# Antibody mutations against a Paenibacillus helix-turn-helix protein

The target was an HTH araC/xylS-type domain-containing protein from Paenibacillus.

Target sequence: MTGQSSLRRSIEQSVVPALSARDRFRLVIRYMEDNMGEKLTRQQLAGLLFLHPSYFNRAFKQVYGMSSIQMLRTLRLRRAVQLLEESDHTLEQIAAACGFGEANYFNKVFKERAGQTPGEYRNRMNLNRSVNE

Starting antibody Fv, with heavy (HC) and light (LC) chains each numbered sequentially: VH: EVQLVESGGGLVQPGGSLRLSCAASGFSIEYFPIHWVRQAPGKGLEWVASIDPFFSLTYYADSVKGRFTISADTSKNTAYLQMNSLRAEDTAVYYCARPDNPDVKRGFAYWGQGTLVTVSS VL: DIQMTQSPSSLSASVGDRVTITCRASQSIGNSLAWYQQKPGKAPKLLIYSASTLQSGVPSRFSGSRSGTDFTLTISSLQPEDFATYYCQQYGGTPIITFGQGTKVEIK

Predicted complex (target, then binder):
């Protein structure tokens, strides 16, 4: 159960030839979710499946419709939304926990995708909760 | 390969309801906004509604606000357009579409083939 | 809301002609404009996004340009397969999306 049950070890030790590309890439997604606070590179992610980065990038995009790095950014934003809704963490704490580093960069990336700042988003969700309660 | 397939169109009386489906394959709708665009016979394209399931945000054109509801079921990889209080001017081919990238600052690279809704007495 | 005024509503041209179609936005949208081609009975096909960026797989005879709030789609040498209706679309007025009325290109 210990080191051999890790997601990374499970991927490295897979000998089942019937695993689809989707099933293998879902393990990479889980790795991203579990480790998003760390710096993750295309080379590291491709290495999880023993693939060359160029092939990994093409195959990953064929399955998900976006690059692995774009997916990582998307997953970080999803975790940030969860923390904005479910906690009283500061924007600095959320940025660090999700792997954005500084709050200023987090604000920029979040606003670029969501069309509003994380603070505006949180205020809107709190008002909606009060109305629906 | 990215595909979008609309279904659920048909003939309905004014004041009636229909639910359209947009079944997605080749990507997960959890990560992409989905848009509905309609085209009345012989007319141009009109944006109807958008959903970004990622931020739980929905947007509607003024012409349908309060009557139409867009939703998504990520477990079925399908978006829906619930259309209530239908009017004759809602008669159109309904397309679902998606951008190439989840950023909202781009056009729609992928379209379904459309489903026809006819609202007539 | 941002209105898109597309002109002309239709035009006739011969194979080999240079064709231009224009859209004017009622307010600034930067480069947040796309062009689509639609043939009868088919879904629209994205040609150009960000005002001037050619979508993958689109022939180089198609080009887009911007001058302020005026946008132009150019077909440098019209081919028989370019007979279609063309639409512009703005996406700069987040979250609202607006299409032009369309331009039908007919071959003489």
């Amino acid at each position: 159960m210990t080191g051999q049950s890790s997601l990374r070890r499970s991927i490295e030790q897979s000998v089942v030839p019937a695993l689809s590309a989707r099933d293998r890439f879902r393990l990479v997604i889980r790795y991203m979710e579990d480790n998003m606070g760390e710096k993750l590179t295309r080379q590291q992610l491709a290495g999880l499946l023993f693939l060359h980065p160029s092939y990994f990038n093409r195959a990953f995009k064929q399955v998900y419709g976006m690059s692995s790095i774009q997916m990582l950014r998307t997953l970080r934003l999803r975790r940030a939304v969860q923390l904005l809704e479910e906690s009283d963490h500061t924007l600095e704490q959320i940025a660090a926990a999700c792997g954005f580093g500084e709050a200023n960069y987090f604000n920029k990336v979040f606003k670029e995708r969501a069309g509003q700042t994380p603070g505006e988003y949180r205020n809107r969700m709190n008002l909606n909760r009060s109305v629906n309660e | 390969e990215v595909q979008l397939v609309e279904s659920g169109g048909g003939l309905v009386q004014p004041g009636g309801s229909l639910r359209l489906s947009c079944a997605a394959s080749g990507f997960s709708i959890e990560y992409f906004p989905i848009h509905w665009v309609r085209q009345a016979p012989g007319k141009g394209l009109e944006w109807v509604a958008s959903i970004d399931p990622f931020f739980s945000l929905t947007y509607y054109a003024d012409s349908v606000k309060g009557r139409f509801t867009i939703s998504a079921d990520t477990s079925k990889n399908t978006a829906y357009l619930q259309m209530n209080s239908l009017r004759a001017e809602d008669t159109a081919v309904y397309y679902c579409a998606r951008p190439d990238n989840p950023d909202v600052k781009r056009g729609f690279a992928y379209w379904g083939q459309g489903t026809l809704v006819t609202v007539s007495s | 809301d941002i209105q898109m005024t597309q002109s002309p509503s239709s035009l006739s041209a011969s194979v080999g002609d240079r064709v231009t179609i224009t859209c004017r936005a009622s307010q600034s949208i930067g480069n947040s404009l796309a062009w689509y081609q639609q043939k009868p009975g088919k879904a629209p096909k994205l040609l150009i996004y960000s005002a001037s960026t050619l979508q993958s797989g689109v022939p180089s005879r198609f080009s887009g340009s911007r001058s302020g709030t005026d946008f132009t789609l150019t077909i440098s040498s019209l081919q028989p397969e370019d007979f279609a209706t063309y639409y512009c679309q703005q996406y700069g007025g987040t979250p609202i999306i607006t299409f032009g009325q369309g331009t039908k290109v007919e071959i003489k």

All the structures and binding effects described here were computed, and none was measured.

## The heavy-chain loops around target Met66 and Arg113

We begin with HC Asp52 to Tyr and HC Pro102 to His, a mutant predicted to bind more weakly than the starting design, our first incumbent. Residues without an HC or LC label belong to the target. HC Asp52, in CDR-H2, had formed a salt bridge with Arg113, while HC Pro102, in CDR-H3, had only brushed Met66 and Arg113. The mutant could not be placed reliably on the target. Losing the charge pair was a plausible cause, though the histidine may have contributed.

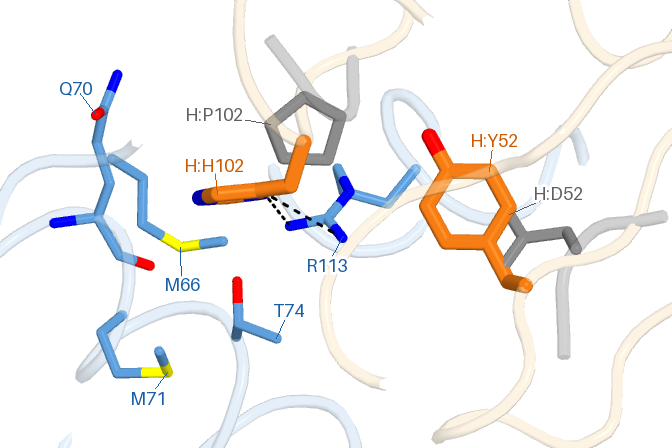
HC Asp52 to Tyr and HC Pro102 to His near target Met66 and Arg113, with old side chains gray, new ones orange and target residues blue. In every panel, a dashed line is a polar contact in that particular model; the description keeps to bonds found in a majority of the models.

HC Phe54 to Gln with HC Asp100 to Asn also came out behind in the prediction. The ring of HC Phe54 had rested against Thr74, Leu77, Arg78 and Arg113, whereas HC Asp100 had just grazed Gly65. No dependable pose emerged. Arginine has a long, greasy stem, so this patch may have suited a nonpolar side chain better than an amide.

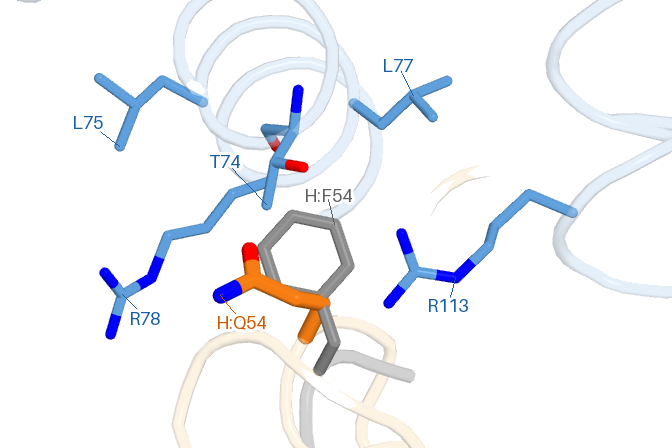
HC Phe54 to Gln beside target Thr74, Leu77, Arg78 and Arg113.

The calculation disfavored HC Tyr31 to His combined with HC Asp100 to Tyr. In CDR-H1, HC Tyr31 had lain against Met66, Met71 and Thr74. A smaller, more polar histidine might have covered those methionines less well, but the mutant's placement was uncertain, and the added bulk at HC 100 could also have mattered.

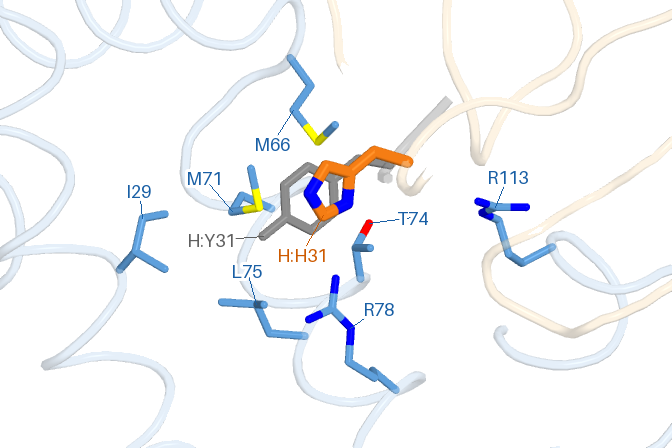
HC Tyr31 to His among target Met66, Met71 and Thr74.

With HC Gly26 to Thr and HC Phe32 to Ile, predicted binding was essentially unchanged. The threonine skimmed the stretch around Tyr64, much as glycine had, and the isoleucine kept the phenylalanine's contacts with Gly65 and Met66, suggesting that a ring was dispensable there. New contacts elsewhere, including a hydrogen bond from HC Arg98 to the Gly65 backbone, brought no clear benefit. The incumbent stayed.

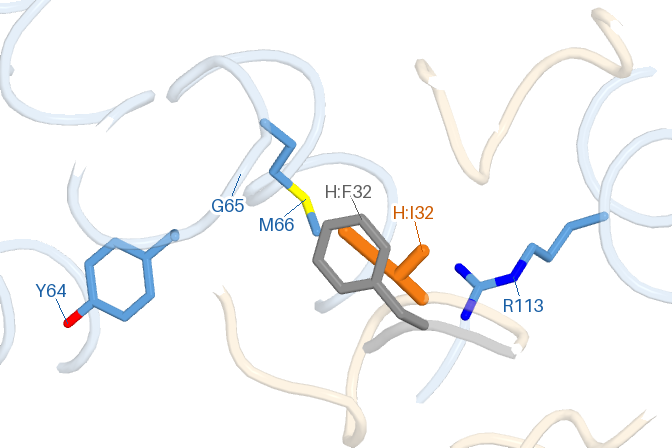
HC Phe32 to Ile next to target Gly65 and Met66.

Pairing HC Tyr31 to Ile with HC Phe54 to Gln was expected to hurt. It removed both the ring against Met66 and Met71 and the ring against Leu77, and left no trustworthy pose. Glutamine at HC 54 had now appeared in two disfavored mutants, though never alone.

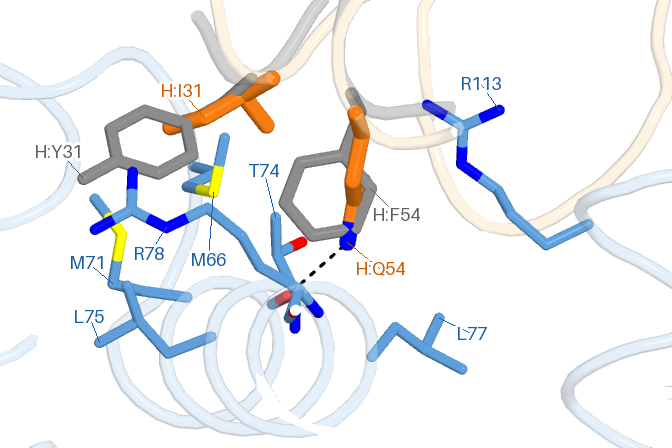
HC Tyr31 to Ile and HC Phe54 to Gln near target Met66, Met71, Leu77 and Arg78.

## CDR-H2 near target Glu85

HC Ser56 to Arg with HC Leu57 to Gln was predicted to bind much more tightly, and became the incumbent. The serine had made no lasting contact, but the arginine reached Glu85 and formed a salt bridge. The glutamine gave up the leucine's faint contacts with Ala114, Gln116 and Arg124. Nearby, HC Phe54 shifted from Thr74 and Arg78 toward Val81 and Phe110. The new charge pair was the likeliest explanation, although the two mutations were not separated.

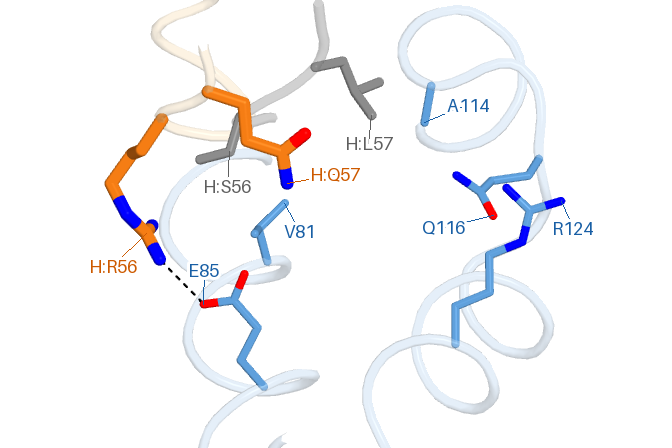
HC Ser56 to Arg and HC Leu57 to Gln near target Glu85, Ala114 and Gln116.

## Across the three heavy-chain loops

Predicted binding was sharply reduced by HC Glu30 to Gly together with HC Tyr31 to Glu, and the pose became unreliable. In the incumbent, HC Glu30 had formed a salt bridge with Arg26. HC Tyr31 had hydrogen-bonded to that same arginine while nestling among Tyr64, Met66, Met71, Thr74 and Arg78. Moving the acid along by one position probably cost the bridge and put a charge on a largely nonpolar surface.

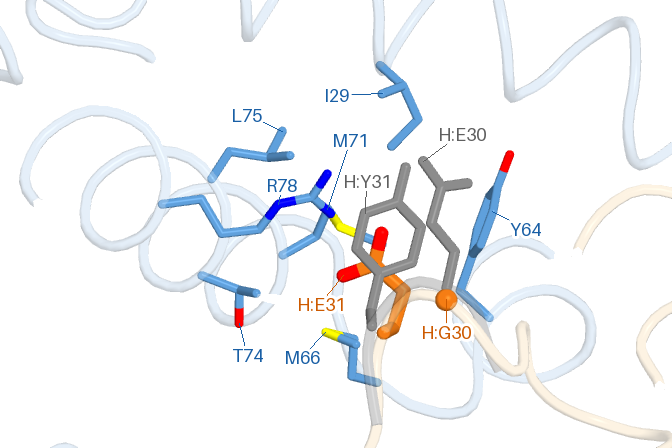
HC Glu30 to Gly and HC Tyr31 to Glu, overlaid on the earlier design's pose, near target Met66, Met71 and Arg78.

HC Gly26 to Pro with HC Asp103 to Asn left the prediction about level, so neither was kept. At HC 26, light contacts around Tyr64 gave way to a hydrogen bond between the binder's backbone and Arg22. The asparagine lost the aspartate's salt bridge with Arg73, but stayed against Arg73 and Thr74 and added hydrogen bonds to the backbone of Gln70 and Thr74. These gains may have offset the lost charge.

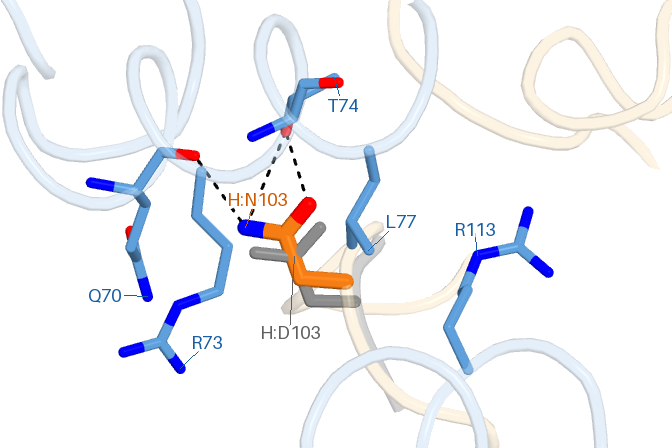
HC Asp103 to Asn beside target Gln70, Arg73 and Thr74.

The mutant carrying HC Phe32 to Leu and HC Asp52 to Pro fell behind in the prediction. Leucine retained Met66 but lost Gly65, and proline abandoned the Arg113 salt bridge without finding another partner. Since isoleucine had been tolerated at HC 32, suspicion fell more on the proline, which both removes a charge and constrains the backbone.

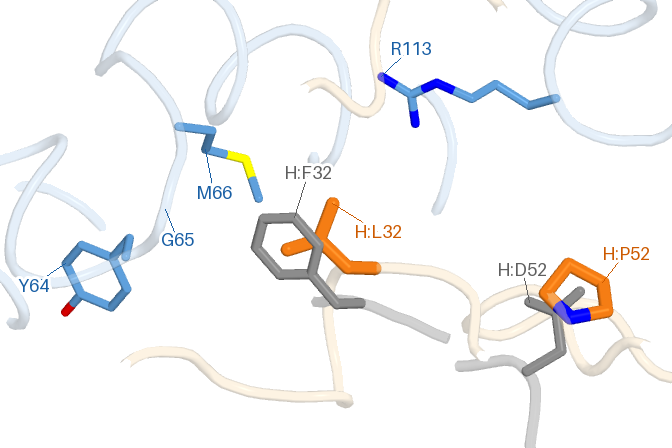
HC Phe32 to Leu and HC Asp52 to Pro near target Gly65, Met66 and Arg113.

Next, HC Phe55 to Trp with HC Arg56 to Gln was predicted to bind more weakly. Tryptophan preserved the contacts with Ala114 and Tyr121 and added Val81, but the neutral glutamine no longer engaged Glu85. This supported the value of that salt bridge, without ruling out a cost from the larger ring.

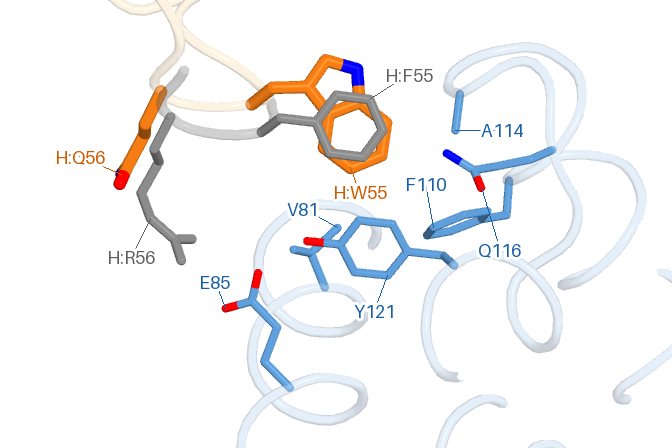
HC Phe55 to Trp and HC Arg56 to Gln near target Val81, Glu85, Ala114 and Tyr121.

HC Glu30 to Tyr plus HC Asp52 to Ala was strongly disfavored by the calculation. The acids had paired with Arg26 and Arg113, respectively, and the mutant had no convincing placement. Removing both plausibly left this arginine-rich face with too little complementary charge.

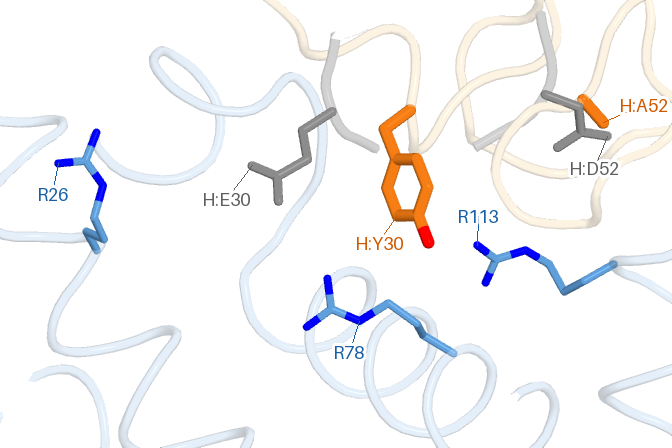
HC Glu30 to Tyr and HC Asp52 to Ala near target Arg26, Arg78 and Arg113.

## The patch around target Val81 and Phe110, and its rim

Predicted binding improved with HC Phe54 to Val and LC Ser32 to Tyr, and both were carried forward. The phenylalanine had touched Leu77, Val81, Phe110 and Arg113. Valine kept Leu77 and Arg113 and picked up Thr74 and Arg78, while its neighbor HC Phe55 took over Val81 and Phe110. The backbone of HC Tyr31 also gained a hydrogen bond to Arg113. A smaller residue that was still nonpolar may have let the loop seat better. The LC tyrosine only brushed Glu112, where serine had made no steady contact, but its share of the gain was unknown.

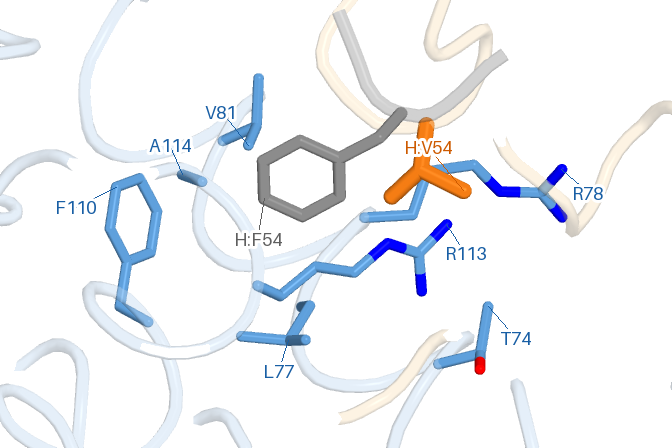
HC Phe54 to Val among target Thr74, Leu77, Arg78 and Arg113.

On its own, HC Phe55 to Tyr reduced predicted binding. Phenylalanine had sat among Leu77, Val81, Phe110, Arg113 and Ala114. Tyrosine lost Leu77 and kept the rest, while its backbone gained a hydrogen bond to Tyr121. The added hydroxyl was probably a poor match for this mostly hydrophobic pocket.

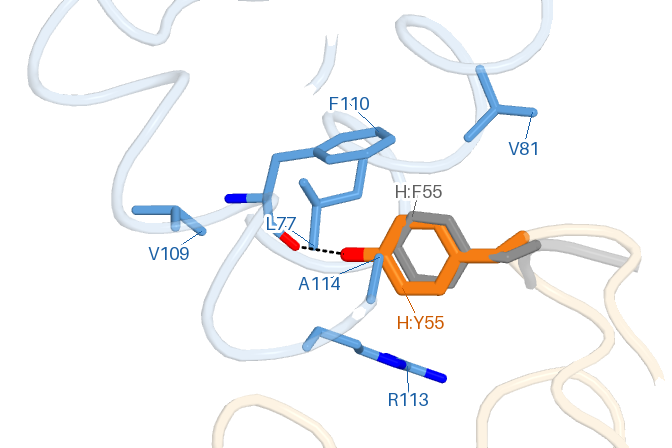
HC Phe55 to Tyr among target Leu77, Val81, Phe110 and Ala114.

HC Phe55 to Met, also alone, came out ahead in the prediction and became the incumbent. Methionine held all of the phenylalanine's contacts, including Leu77, and its backbone hydrogen-bonded to Tyr121. Alongside it, HC Arg56 settled against Val81, and HC Gln57 met Ala114 and hydrogen-bonded to its backbone. Because tyrosine had also made the Tyr121 bond, a better explanation was that a flexible nonpolar chain filled the pocket and let its neighbors approach.

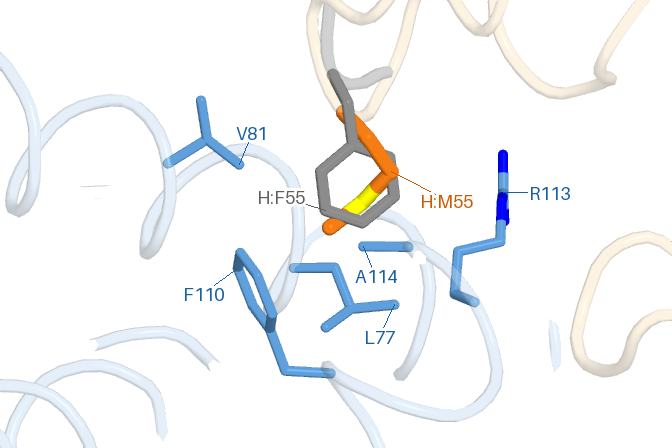
HC Phe55 to Met among target Leu77, Val81, Phe110 and Ala114.

HC Lys105 to Arg with LC Thr94 to Ile made no appreciable difference to predicted binding, and the incumbent stood. Like the lysine, the arginine only skirted Glu112 and Gly115, now grazing Arg113 too. In CDR-L3, isoleucine leaned on Gly115, where threonine had lacked a stable contact. These additions may have been too peripheral to matter.

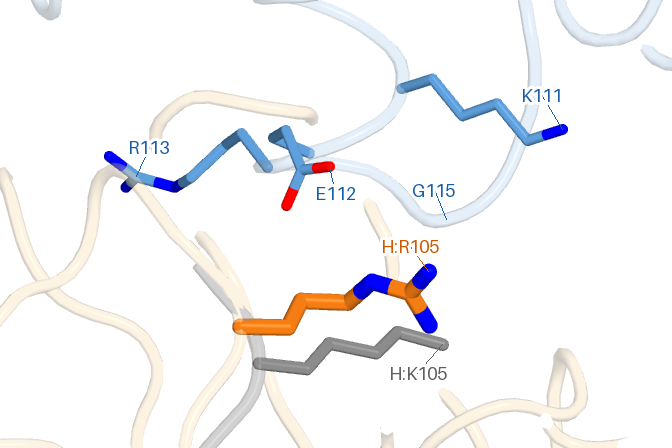
HC Lys105 to Arg near target Glu112, Arg113 and Gly115.

HC Met55 to Phe with HC Val104 to Arg was expected to hurt. The restored ring missed Leu77, and the contacts of HC Arg56 with Val81 and HC Gln57 with the Ala114 backbone disappeared. Valine at HC 104 had rested against Glu112, but arginine hardly reached it and formed no salt bridge despite the opposite charge. The result agreed with the earlier preference for methionine, though either mutation could have contributed.

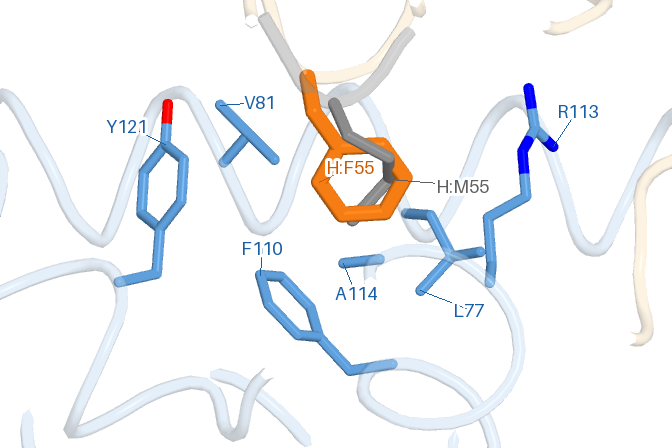
HC Met55 to Phe among target Leu77, Val81, Phe110 and Tyr121.

## The whole interface

The best design carried HC Phe54 to Val, HC Phe55 to Met, HC Ser56 to Arg, HC Leu57 to Gln and LC Ser32 to Tyr. It was predicted to bind far more tightly than the start, with a confidently modelled interface.

Its sequence: VH: EVQLVESGGGLVQPGGSLRLSCAASGFSIEYFPIHWVRQAPGKGLEWVASIDPVMRQTYYADSVKGRFTISADTSKNTAYLQMNSLRAEDTAVYYCARPDNPDVKRGFAYWGQGTLVTVSS VL: DIQMTQSPSSLSASVGDRVTITCRASQSIGNYLAWYQQKPGKAPKLLIYSASTLQSGVPSRFSGSRSGTDFTLTISSLQPEDFATYYCQQYGGTPIITFGQGTKVEIK

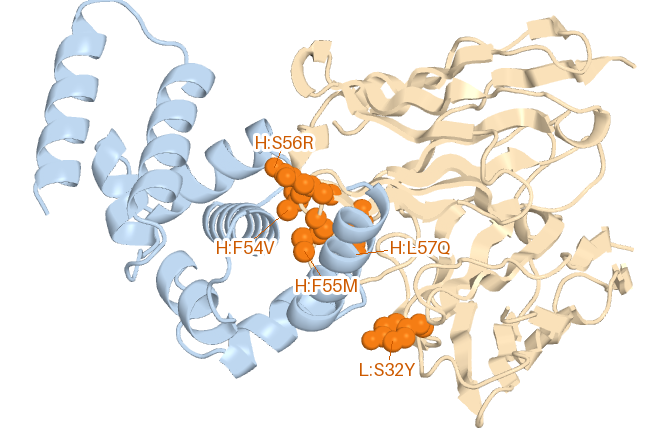
The final complex, with the target pale blue, the binder pale orange and the side chains that differ from the start as orange spheres.

What did this target want from a binder? The predictions favored a nonpolar center built on CDR-H2, with a compact valine at HC 54 against Leu77 and a flexible methionine at HC 55 reaching Val81 and Phe110. In CDR-H1, they favored keeping HC Tyr31 against Tyr64, Met71 and Thr74, with a hydrophobic residue at HC 32 over Gly65 and Met66.

Around that center, they favored matched charges: HC Arg56 for Glu85, HC Asp52 for Arg113, and HC Glu30 for Arg78 or, in some models, Arg26. HC Asp103 paired with Arg73, although a mutant with asparagine there held level. Extra contacts at the rim offered little.

The calculations argued against tyrosine at HC 55. With less certainty, because these mutations came in pairs, they also argued against glutamine at HC 54, replacing HC Tyr31, and removing the charges at HC 30, 52 or 56.